Target, leucine-responsive regulatory protein: MPIKLSTIDRKILRLLQHNADLSAAEVAEHVELSQSPCWRRIHRLQEEGLIERKVALLNPKKLGLNVVVFVNVRLSGHGRRHLTEFEEAITGYPEVIECYTMAGDMDYLLKVVTHDIDSYERFLRDHLLQKPHVQEAHSNIAMSEVKRTTELLLD

Starting binder: MKVSLSLRQRKEGDTEYLTITLRVGSDKSSFSAKYDDKNLKKFLKVFKEYYAIFEKAAKLLKR

Structure prediction before any mutation:
Amino acid sequence: MPIKLSTIDRKILRLLQHNADLSAAEVAEHVELSQSPCWRRIHRLQEEGLIERKVALLNPKKLGLNVVVFVNVRLSGHGRRHLTEFEEAITGYPEVIECYTMAGDMDYLLKVVTHDIDSYERFLRDHLLQKPHVQEAHSNIAMSEVKRTTELLLD
Amino acid sequence: MKVSLSLRQRKEGDTEYLTITLRVGSDKSSFSAKYDDKNLKKFLKVFKEYYAIFEKAAKLLKR
């Protein structure tokens, strides 16, 4: 059963995905509720998993994380073991911040973030190229970040 | 003007090959070799050289 969202629930989610530091009182001012009913709606949205977690968004350039690479990976093996081993290894690499299974000729798309090109080469050498079942990897280095947001479209 | 920097790793049998490709406009530069200890230092040198060119070209395109 899909979760039903009222107009008020959608407004709460729009506010919180933009600024999760808003208190229930601040949210209530925007959605025409008193504080207690607003808190209960926020709590329900959390309990239902619509608000998954709260995190800070960091500035990569100020932290010296200047290199972003998109990597397409194709594995040589087709067995469940090869997929599981690769996926487990990838979840252990802090440089890899996104990993998707892909339809088509390639098996995975990774987003890798490192400080500089030296760090990216070390990641390749120490991790990705060490995997014996990686048949092909194609790295495309990003030129610039035009847009980066976690906000979802809510009608 | 088109600018790109890419690496392609492919495995043929027990041998791995790396190819670094830099494109700036109509110009294409590439370097390919077996990925082993003998060639690693040269790969790093070429990669850094191509990245420096890529970075400069990318800044010009942002304008």
């Amino acid at each position: 059963m899909p979760i039903k969202l009222s107009t008020i629930d959608r407004k709460i989610l729009r506010l919180l995905q933009h600024n999760a530091d808003l208190s229930a009182a601040e949210v209530a001012e925007h959605v025409e509720l008193s504080q207690s009913p607003c808190w209960r709606r926020i709590h329900r949205l959390q309990e239902e998993g619509l608000i998954e977690r709260k995190v800070a968004l960091l500035n990569p350039k100020k932290l010296g994380l200047n290199v972003v690479v998109f990597v397409n990976v194709r594995l040589s093996g087709h067995g469940r073991r090869h997929l599981t081993e690769f996926e487990e290894a990838i979840t252990g690499y802090p440089e890899v911040i996104e990993c998707y299974t892909m339809a088509g000729d390639m098996d995975y798309l990774l987003k890798v973030v490192t400080h500089d090109i030296d760090s990216y080469e070390r990641f390749l050498r120490d991790h990705l190229l060490q995997k014996p079942h990686v048949q092909e990897a194609h790295s495309n280095i990003a030129m610039s970040e035009v847009k980066r947001t976690t906000e979802l479209l809510l009608d | 003007m088109k600018v790109s920097l890419s690496l392609r790793q492919r495995k043929e049998g027990d041998t791995e090959y790396l190819t670094i490709t830099l494109r700036v406009g109509s110009d294409k530069s590439s370097f390919s070799a077996k990925y082993d200890d003998k060639n690693l230092k040269k790969f790093l040198k070429v990669f850094k050289e191509y990245y420096a060119i890529f970075e400069k070209a990318a800044k010009l395109l942002k304008r």

All structures and binding outcomes described here are computed, not measured.

## Candidate 1: E16G+F47D

In the starting binder, E16 on the second strand grazes target L129, while F47 on the helix rests against target I117, Y120 and I141. The pair of swaps is predicted to be neutral, and the start remains the baseline. Neither new residue makes a lasting contact, but the binder sits differently on the target, so this does not show that F47 is dispensable in the original arrangement.

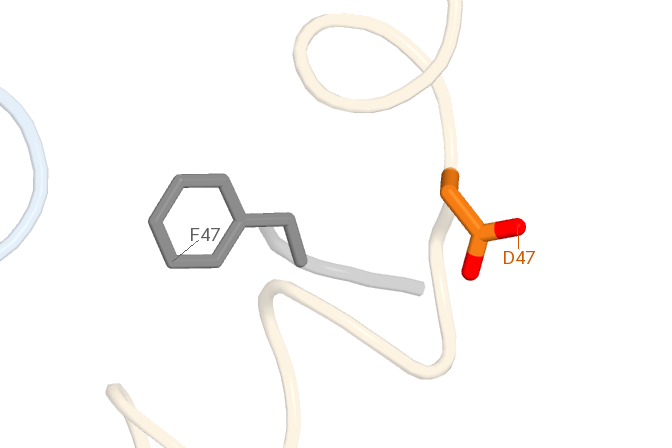
F47D with the old binder overlaid on the new pose, old side chain gray and new orange; target residues, otherwise blue, are too distant to draw. Throughout, dashed lines are the polar contacts of just the one model drawn; some don't hold up in repeat predictions, and the text doesn't count them.

## Candidate 2: L5I+L44Y

L5, on the binder's first strand, meets target I141 through both its side chain and a backbone hydrogen bond. Helix residue L44 touches target E121. Predicted affinity is lower, and both swaps are dropped. These contacts survive and Y44 adds a hydrogen bond to target D118, but binder V3 loses target M143. Isoleucine branches closer to the backbone than leucine and may shift the strand's end, though the bulky tyrosine could also contribute.

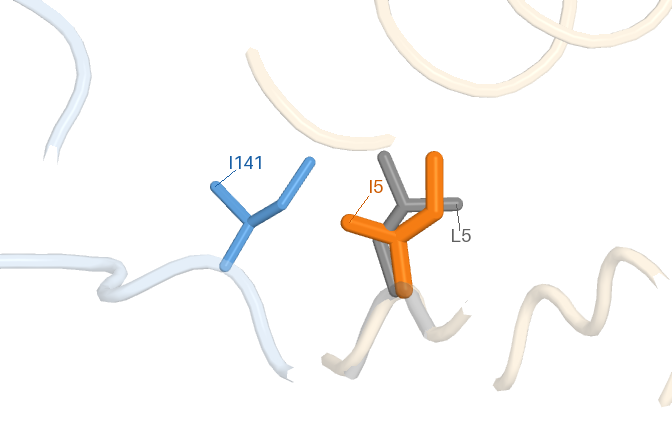
L5I beside target I141.

## Candidate 3: R8E+K48N

Both old residues form salt bridges: strand residue R8 with target E136, and helix residue K48 with target D118, while also touching target I117. The modelled interface deteriorates sharply, so the baseline stays. The binder can no longer be placed reliably. Removing two positive partners and putting a negative charge near E136 is a plausible cause.

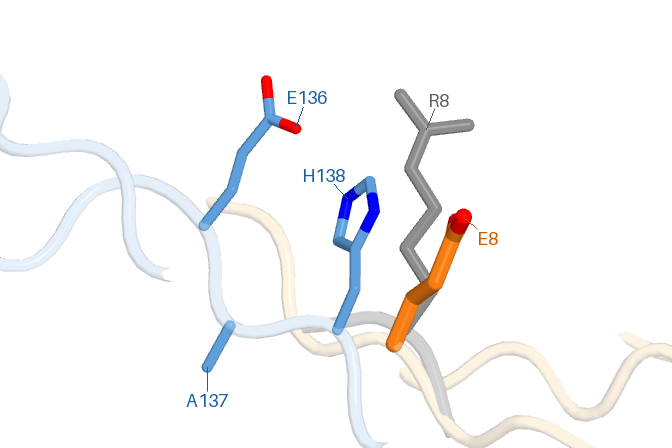
R8E with target E136, A137 and H138.

## Candidate 4: R8I+Q9M

Next to R8 and its bridge to target E136, binder Q9 touches target L129 and hydrogen-bonds to the backbone of target A137 through both main chain and side chain. The swaps are predicted to be beneficial and enter the baseline. I8 now lies against target H138, while M9 touches L129 and E136 and keeps the main-chain bond to A137. Nonpolar packing seems to outweigh the lost polar contacts, although neither swap is tested alone.

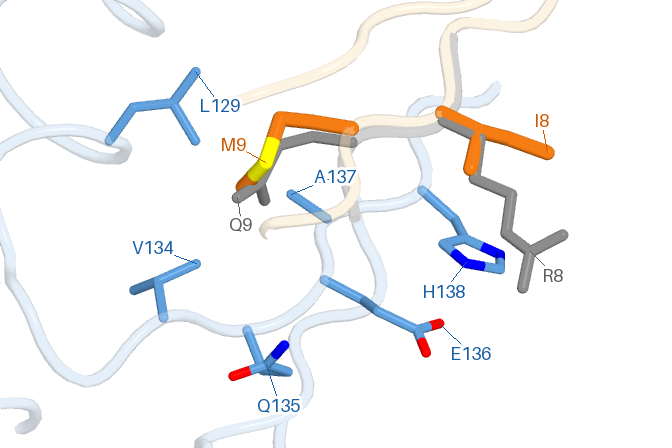
R8I+Q9M with target L129, E136, A137 and H138.

## Candidate 5: R10Q+K11W

Further along the first strand, R10 forms a salt bridge with target E136. Binder K11 bonds to the backbone of target P132 through its side chain, and to target Q135 through its main chain. Predicted affinity falls, and the candidate is set aside. Q10 touches E136 without the charge pairing, W11 keeps Q135 but trades P132 for the backbone of target V134, and binder K48 loses target I117. Giving up two flexible, positive hydrogen-bond donors may explain the cost.

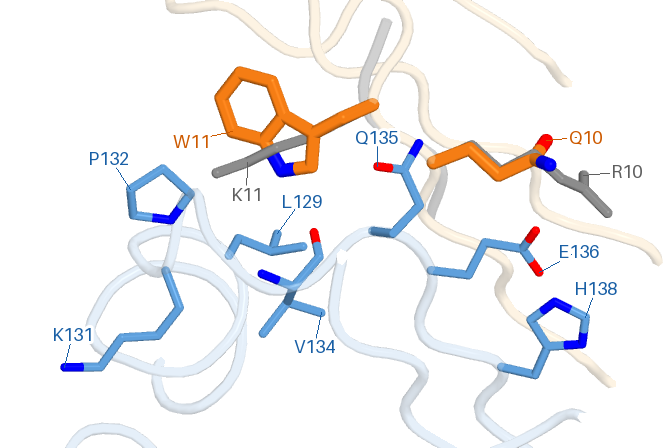
R10Q+K11W with target P132, V134, Q135 and E136.

## Candidate 6: L5I+L40I

Strand residue L5 pairs with target I141, and helix residue L40 leans on target R125. This combination is predicted to be deleterious and is not kept. Both isoleucines retain those contacts, while the side chain of binder L7 moves from target S139 to L124. Having appeared in two unfavorable pairs, L5I is suspected of disturbing the strand's fit, but its own effect is not isolated.

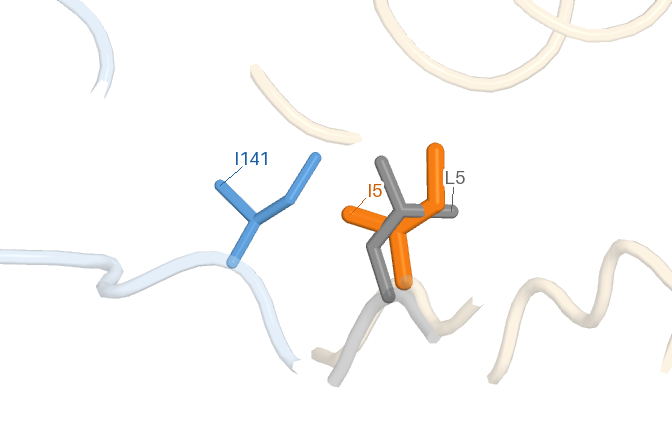
L5I next to target I141.

## Candidate 7: L5P+K62E

L5 supplies the backbone bond to target I141, and K62, at the end of the binder's helix, lies near the similarly charged target K61. Predicted affinity is far lower, leaving the baseline unchanged. No dependable binding arrangement emerges. Proline lacks an amide hydrogen and fits strands poorly, so it probably disrupts the pairing, overwhelming any relief of repulsion by E62.

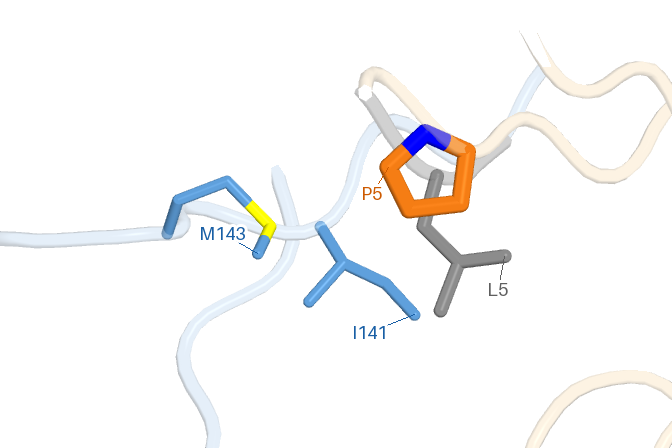
L5P with target I141 and M143.

## Candidate 8: K11R+E16I

K11 on the first strand bonds to target P132 and Q135, while E16 on the second only brushes target L129. The modelled interface improves, and both swaps are carried forward. R11 keeps the Q135 bonds and hydrogen-bonds to the backbone of target L129, K131 and V134, and I16 settles against L129. Binder L7, F43 and Y51 also gain contacts with target L124, E121 and V67, respectively. Arginine's forked tip likely suits this cluster of carbonyls, as isoleucine suits the neighboring leucine.

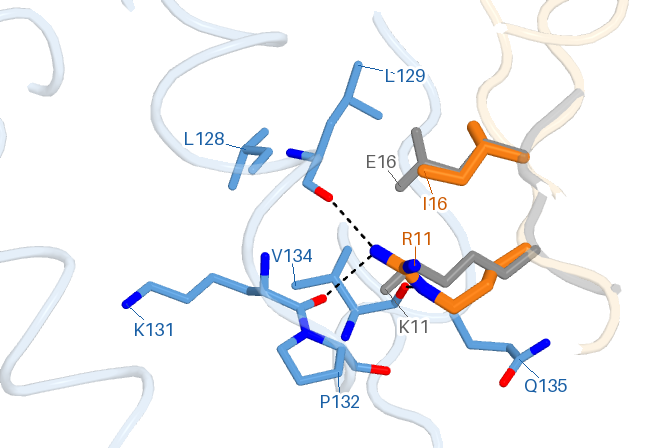
K11R+E16I with target L129, K131, P132, V134 and Q135.

## Candidate 9: M9K+F47Y

Strand residue M9 nestles among target L129, V134 and A137, and helix residue F47 touches target I117 and Y120. The pair is predicted to be strongly deleterious and is discarded. Y47 keeps the same partners. K9 bonds to the backbone of target L128, L129 and K131, but binder R11 loses its bonds to L129 and V134, and binder I16 loses L129. Lysine may compete with R11 for carbonyls while bringing charge into a nonpolar site, though the tyrosine's hydroxyl cannot be ruled out.

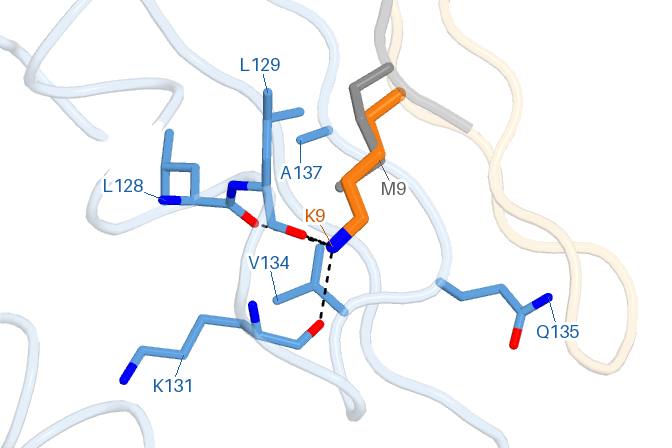
M9K among target L128, L129, K131, V134 and A137.

## Candidate 10: Y35D+L44R

Y35, in a binder loop, rests on target R125 and L129, while helix residue L44 faces the acidic target D118 and E121. Predicted affinity is higher, making this the baseline. D35 forms a salt bridge with R125, and R44 forms one with E121. Binder F47 also gains E121, while binder K48 loses target I117. Matching the target helix's charges apparently outweighs having R44 close to the positive R125, although the two swaps' shares are unknown.

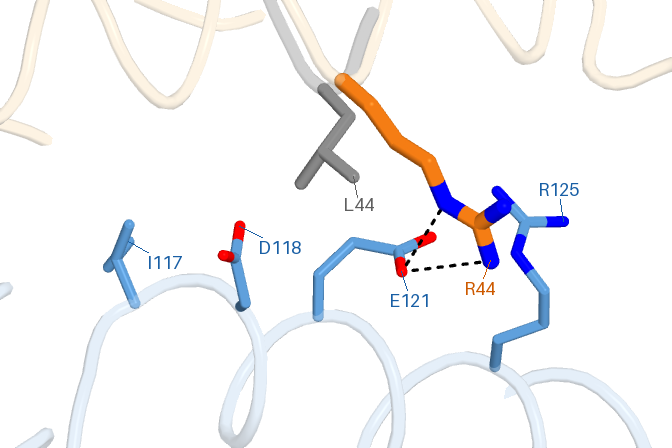
L44R with target D118, E121 and R125.

## Candidate 11: R10K+L40E

Strand residue R10 lies against target E136, and helix residue L40 now only skims target E121 and R125. Predicted affinity is essentially unchanged, so neither swap is adopted. K10 keeps E136 and E40 gains a salt bridge to R125, while binder M9 loses its packing against target A137. Since binder D35 already pairs with R125, another acid may add little.

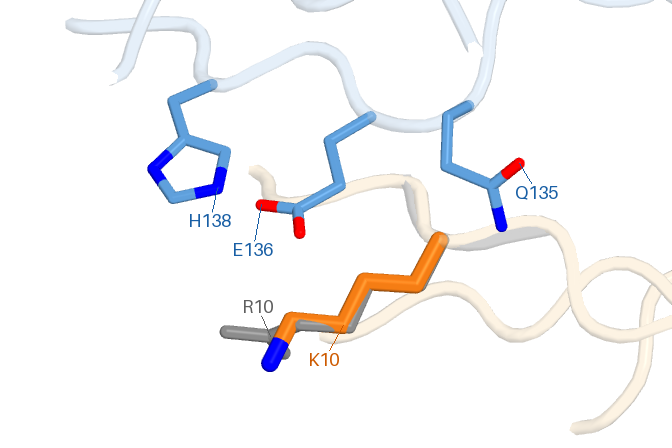
R10K near target Q135, E136 and H138.

## Candidate 12: F47L+A58I

On the binder's helix, F47 covers target I117, Y120 and E121, and A58 touches target M143. The swaps are predicted to be neutral, and the baseline holds. L47 retains I117 and E121 but not Y120, I58 still meets M143, and binder M9 stops packing against target A137. Leucine may be an adequate stand-in for the ring, or the larger I58 may offset a loss.

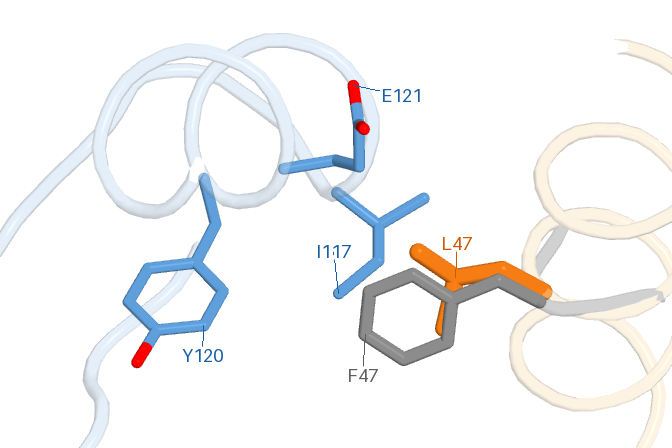
F47L with target I117, Y120 and E121.

## Candidate 13: I8W+F47V

Strand residue I8 touches target H138, and helix residue F47 spans target I117, Y120 and E121. The modelled interface deteriorates greatly, and both swaps are dropped. W8 still meets H138, but V47 reaches only I117. Valine may be too short to fill the site in this binding arrangement, or tryptophan too bulky for the strand position.

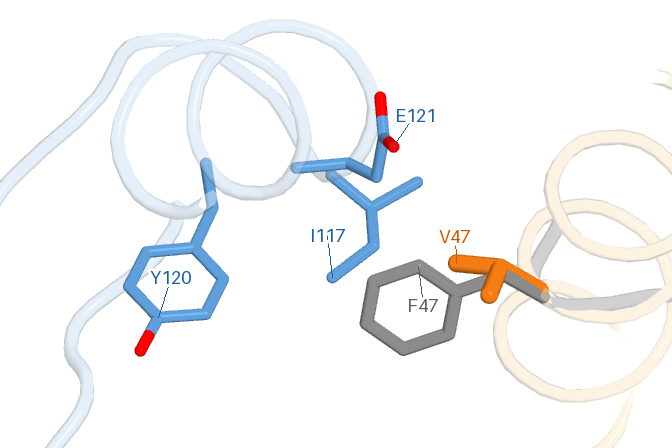
F47V facing target I117, Y120 and E121.

## Candidate 14: R10K+K48R

R10 on the strand touches target E136, and K48 on the helix forms a salt bridge with target D118. The modelled interface holds steady, and the baseline is retained. K10 and R48 reproduce those contacts, suggesting that either long, positive side chain serves at these positions.

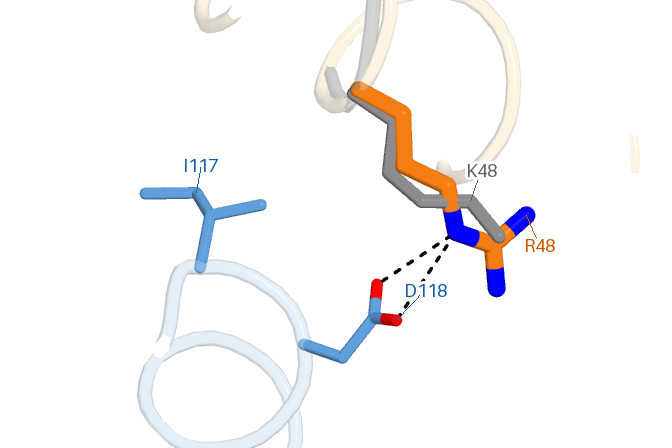
K48R beside target I117 and D118.

## Candidate 15: R10L+R11Y

Binder R10 rests on target E136, while its neighbor R11 hydrogen-bonds to the backbone of target L129, K131, P132 and V134. Predicted affinity drops steeply, and the candidate is not kept. L10 still touches E136 and Y11 preserves the main-chain bonds to target Q135, but all the side-chain bonds of R11 vanish. That loss is the likelier cause, as tyrosine's lone hydroxyl cannot replace arginine's array of donors.

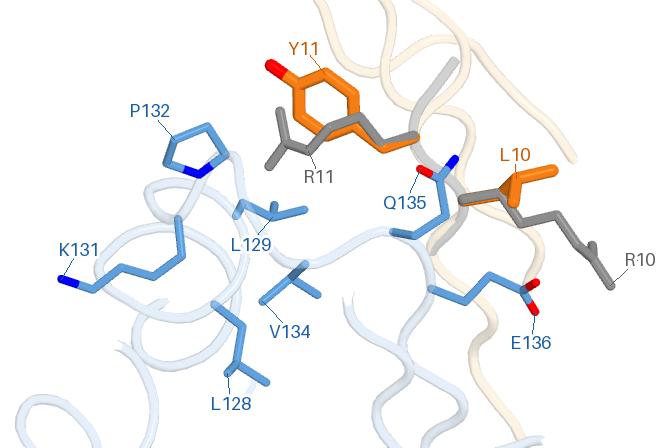
R10L+R11Y with target L129, K131, P132, V134, Q135 and E136.

## Candidate 16: I8L+R10H

I8 and R10, on the same face of the binder strand, contact target H138 and E136, respectively. The pair is predicted to be neutral and is not adopted. L8 keeps H138, whereas H10 makes only glancing contact with target Q135 and E136. This suggests that position 8 accepts a similar aliphatic residue and that position 10 contributes little in this baseline.

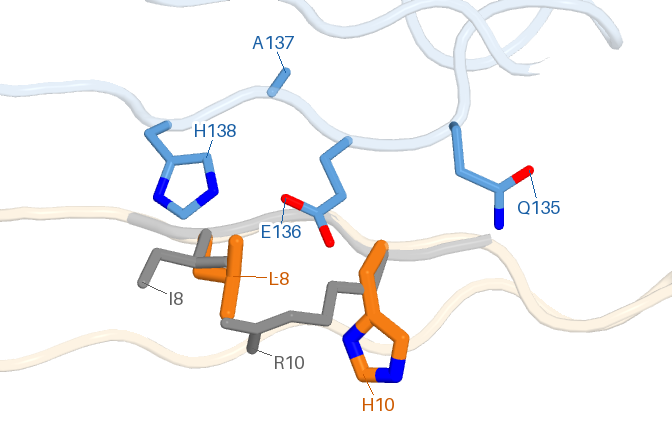
I8L+R10H with target Q135, E136 and H138.

## Candidate 17: Y51I+A58L

On the binder's helix, Y51 reaches across target V67, I117 and I141, and A58 meets target M143. These swaps are predicted to be highly deleterious, so the baseline stands. I51 touches only I117, while L58 keeps M143. Binder R44, F47 and K48 also lose packing against target E121, Y120 and D118, respectively, hinting that the helix shifts. Because a larger residue at 58 is tolerated in candidate 12, the missing ring is the more probable cause.

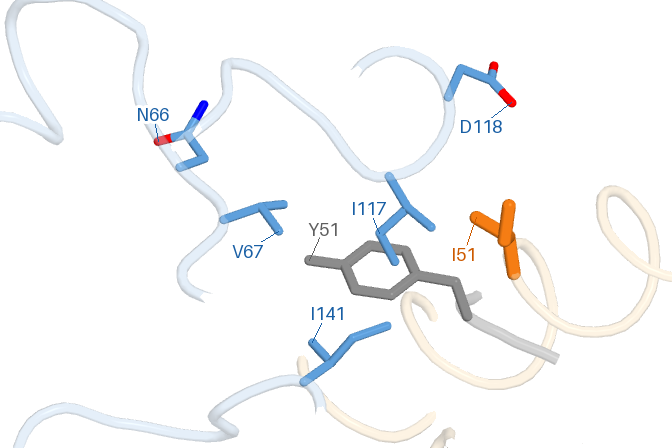
Y51I with target V67, I117 and I141.

## The final design

The best design is candidate 10, which carries R8I+Q9M+K11R+E16I+Y35D+L44R. Its predicted affinity is much higher than that of the start, and its interface is modelled with confidence.

Final binder: MKVSLSLIMRREGDTIYLTITLRVGSDKSSFSAKDDDKNLKKFRKVFKEYYAIFEKAAKLLKR

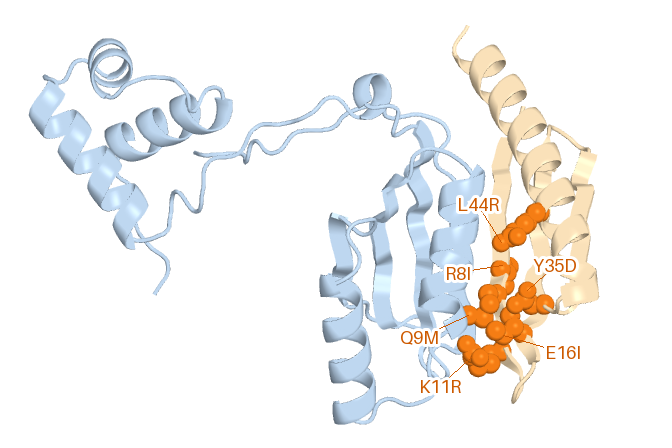
The final complex, with the target pale blue, the binder pale orange and side chains that differ from the start as orange spheres.

## What the predictions favor

Because swaps come in pairs, preferences at single positions are inferences. The predictions favor a binder strand whose residues 5, 7, 9 and 11 pair with the backbone of target I141, S139, A137 and Q135. They prefer leucine at 5, an aliphatic residue at 8, methionine at 9, and arginine at 11 to reach the target's carbonyls, with binder I16 covering target L129.

On the binder's helix, they favor phenylalanine or perhaps leucine at 47 and tyrosine at 51, against the nonpolar patch around target I117. Binder F54, A58 and L61 extend this packing to target M143. Complementary charges complete the interface: an acid at 35 for target R125, and bases at 44 and 48 for target E121 and D118.

The predictions argue against proline or isoleucine at 5, lysine at 9, aromatics at 11 and losing the ring at 51, as well as the pairs R8E+K48N and I8W+F47V. Extra polar contacts seem to offer little where another binder residue already serves the same target group.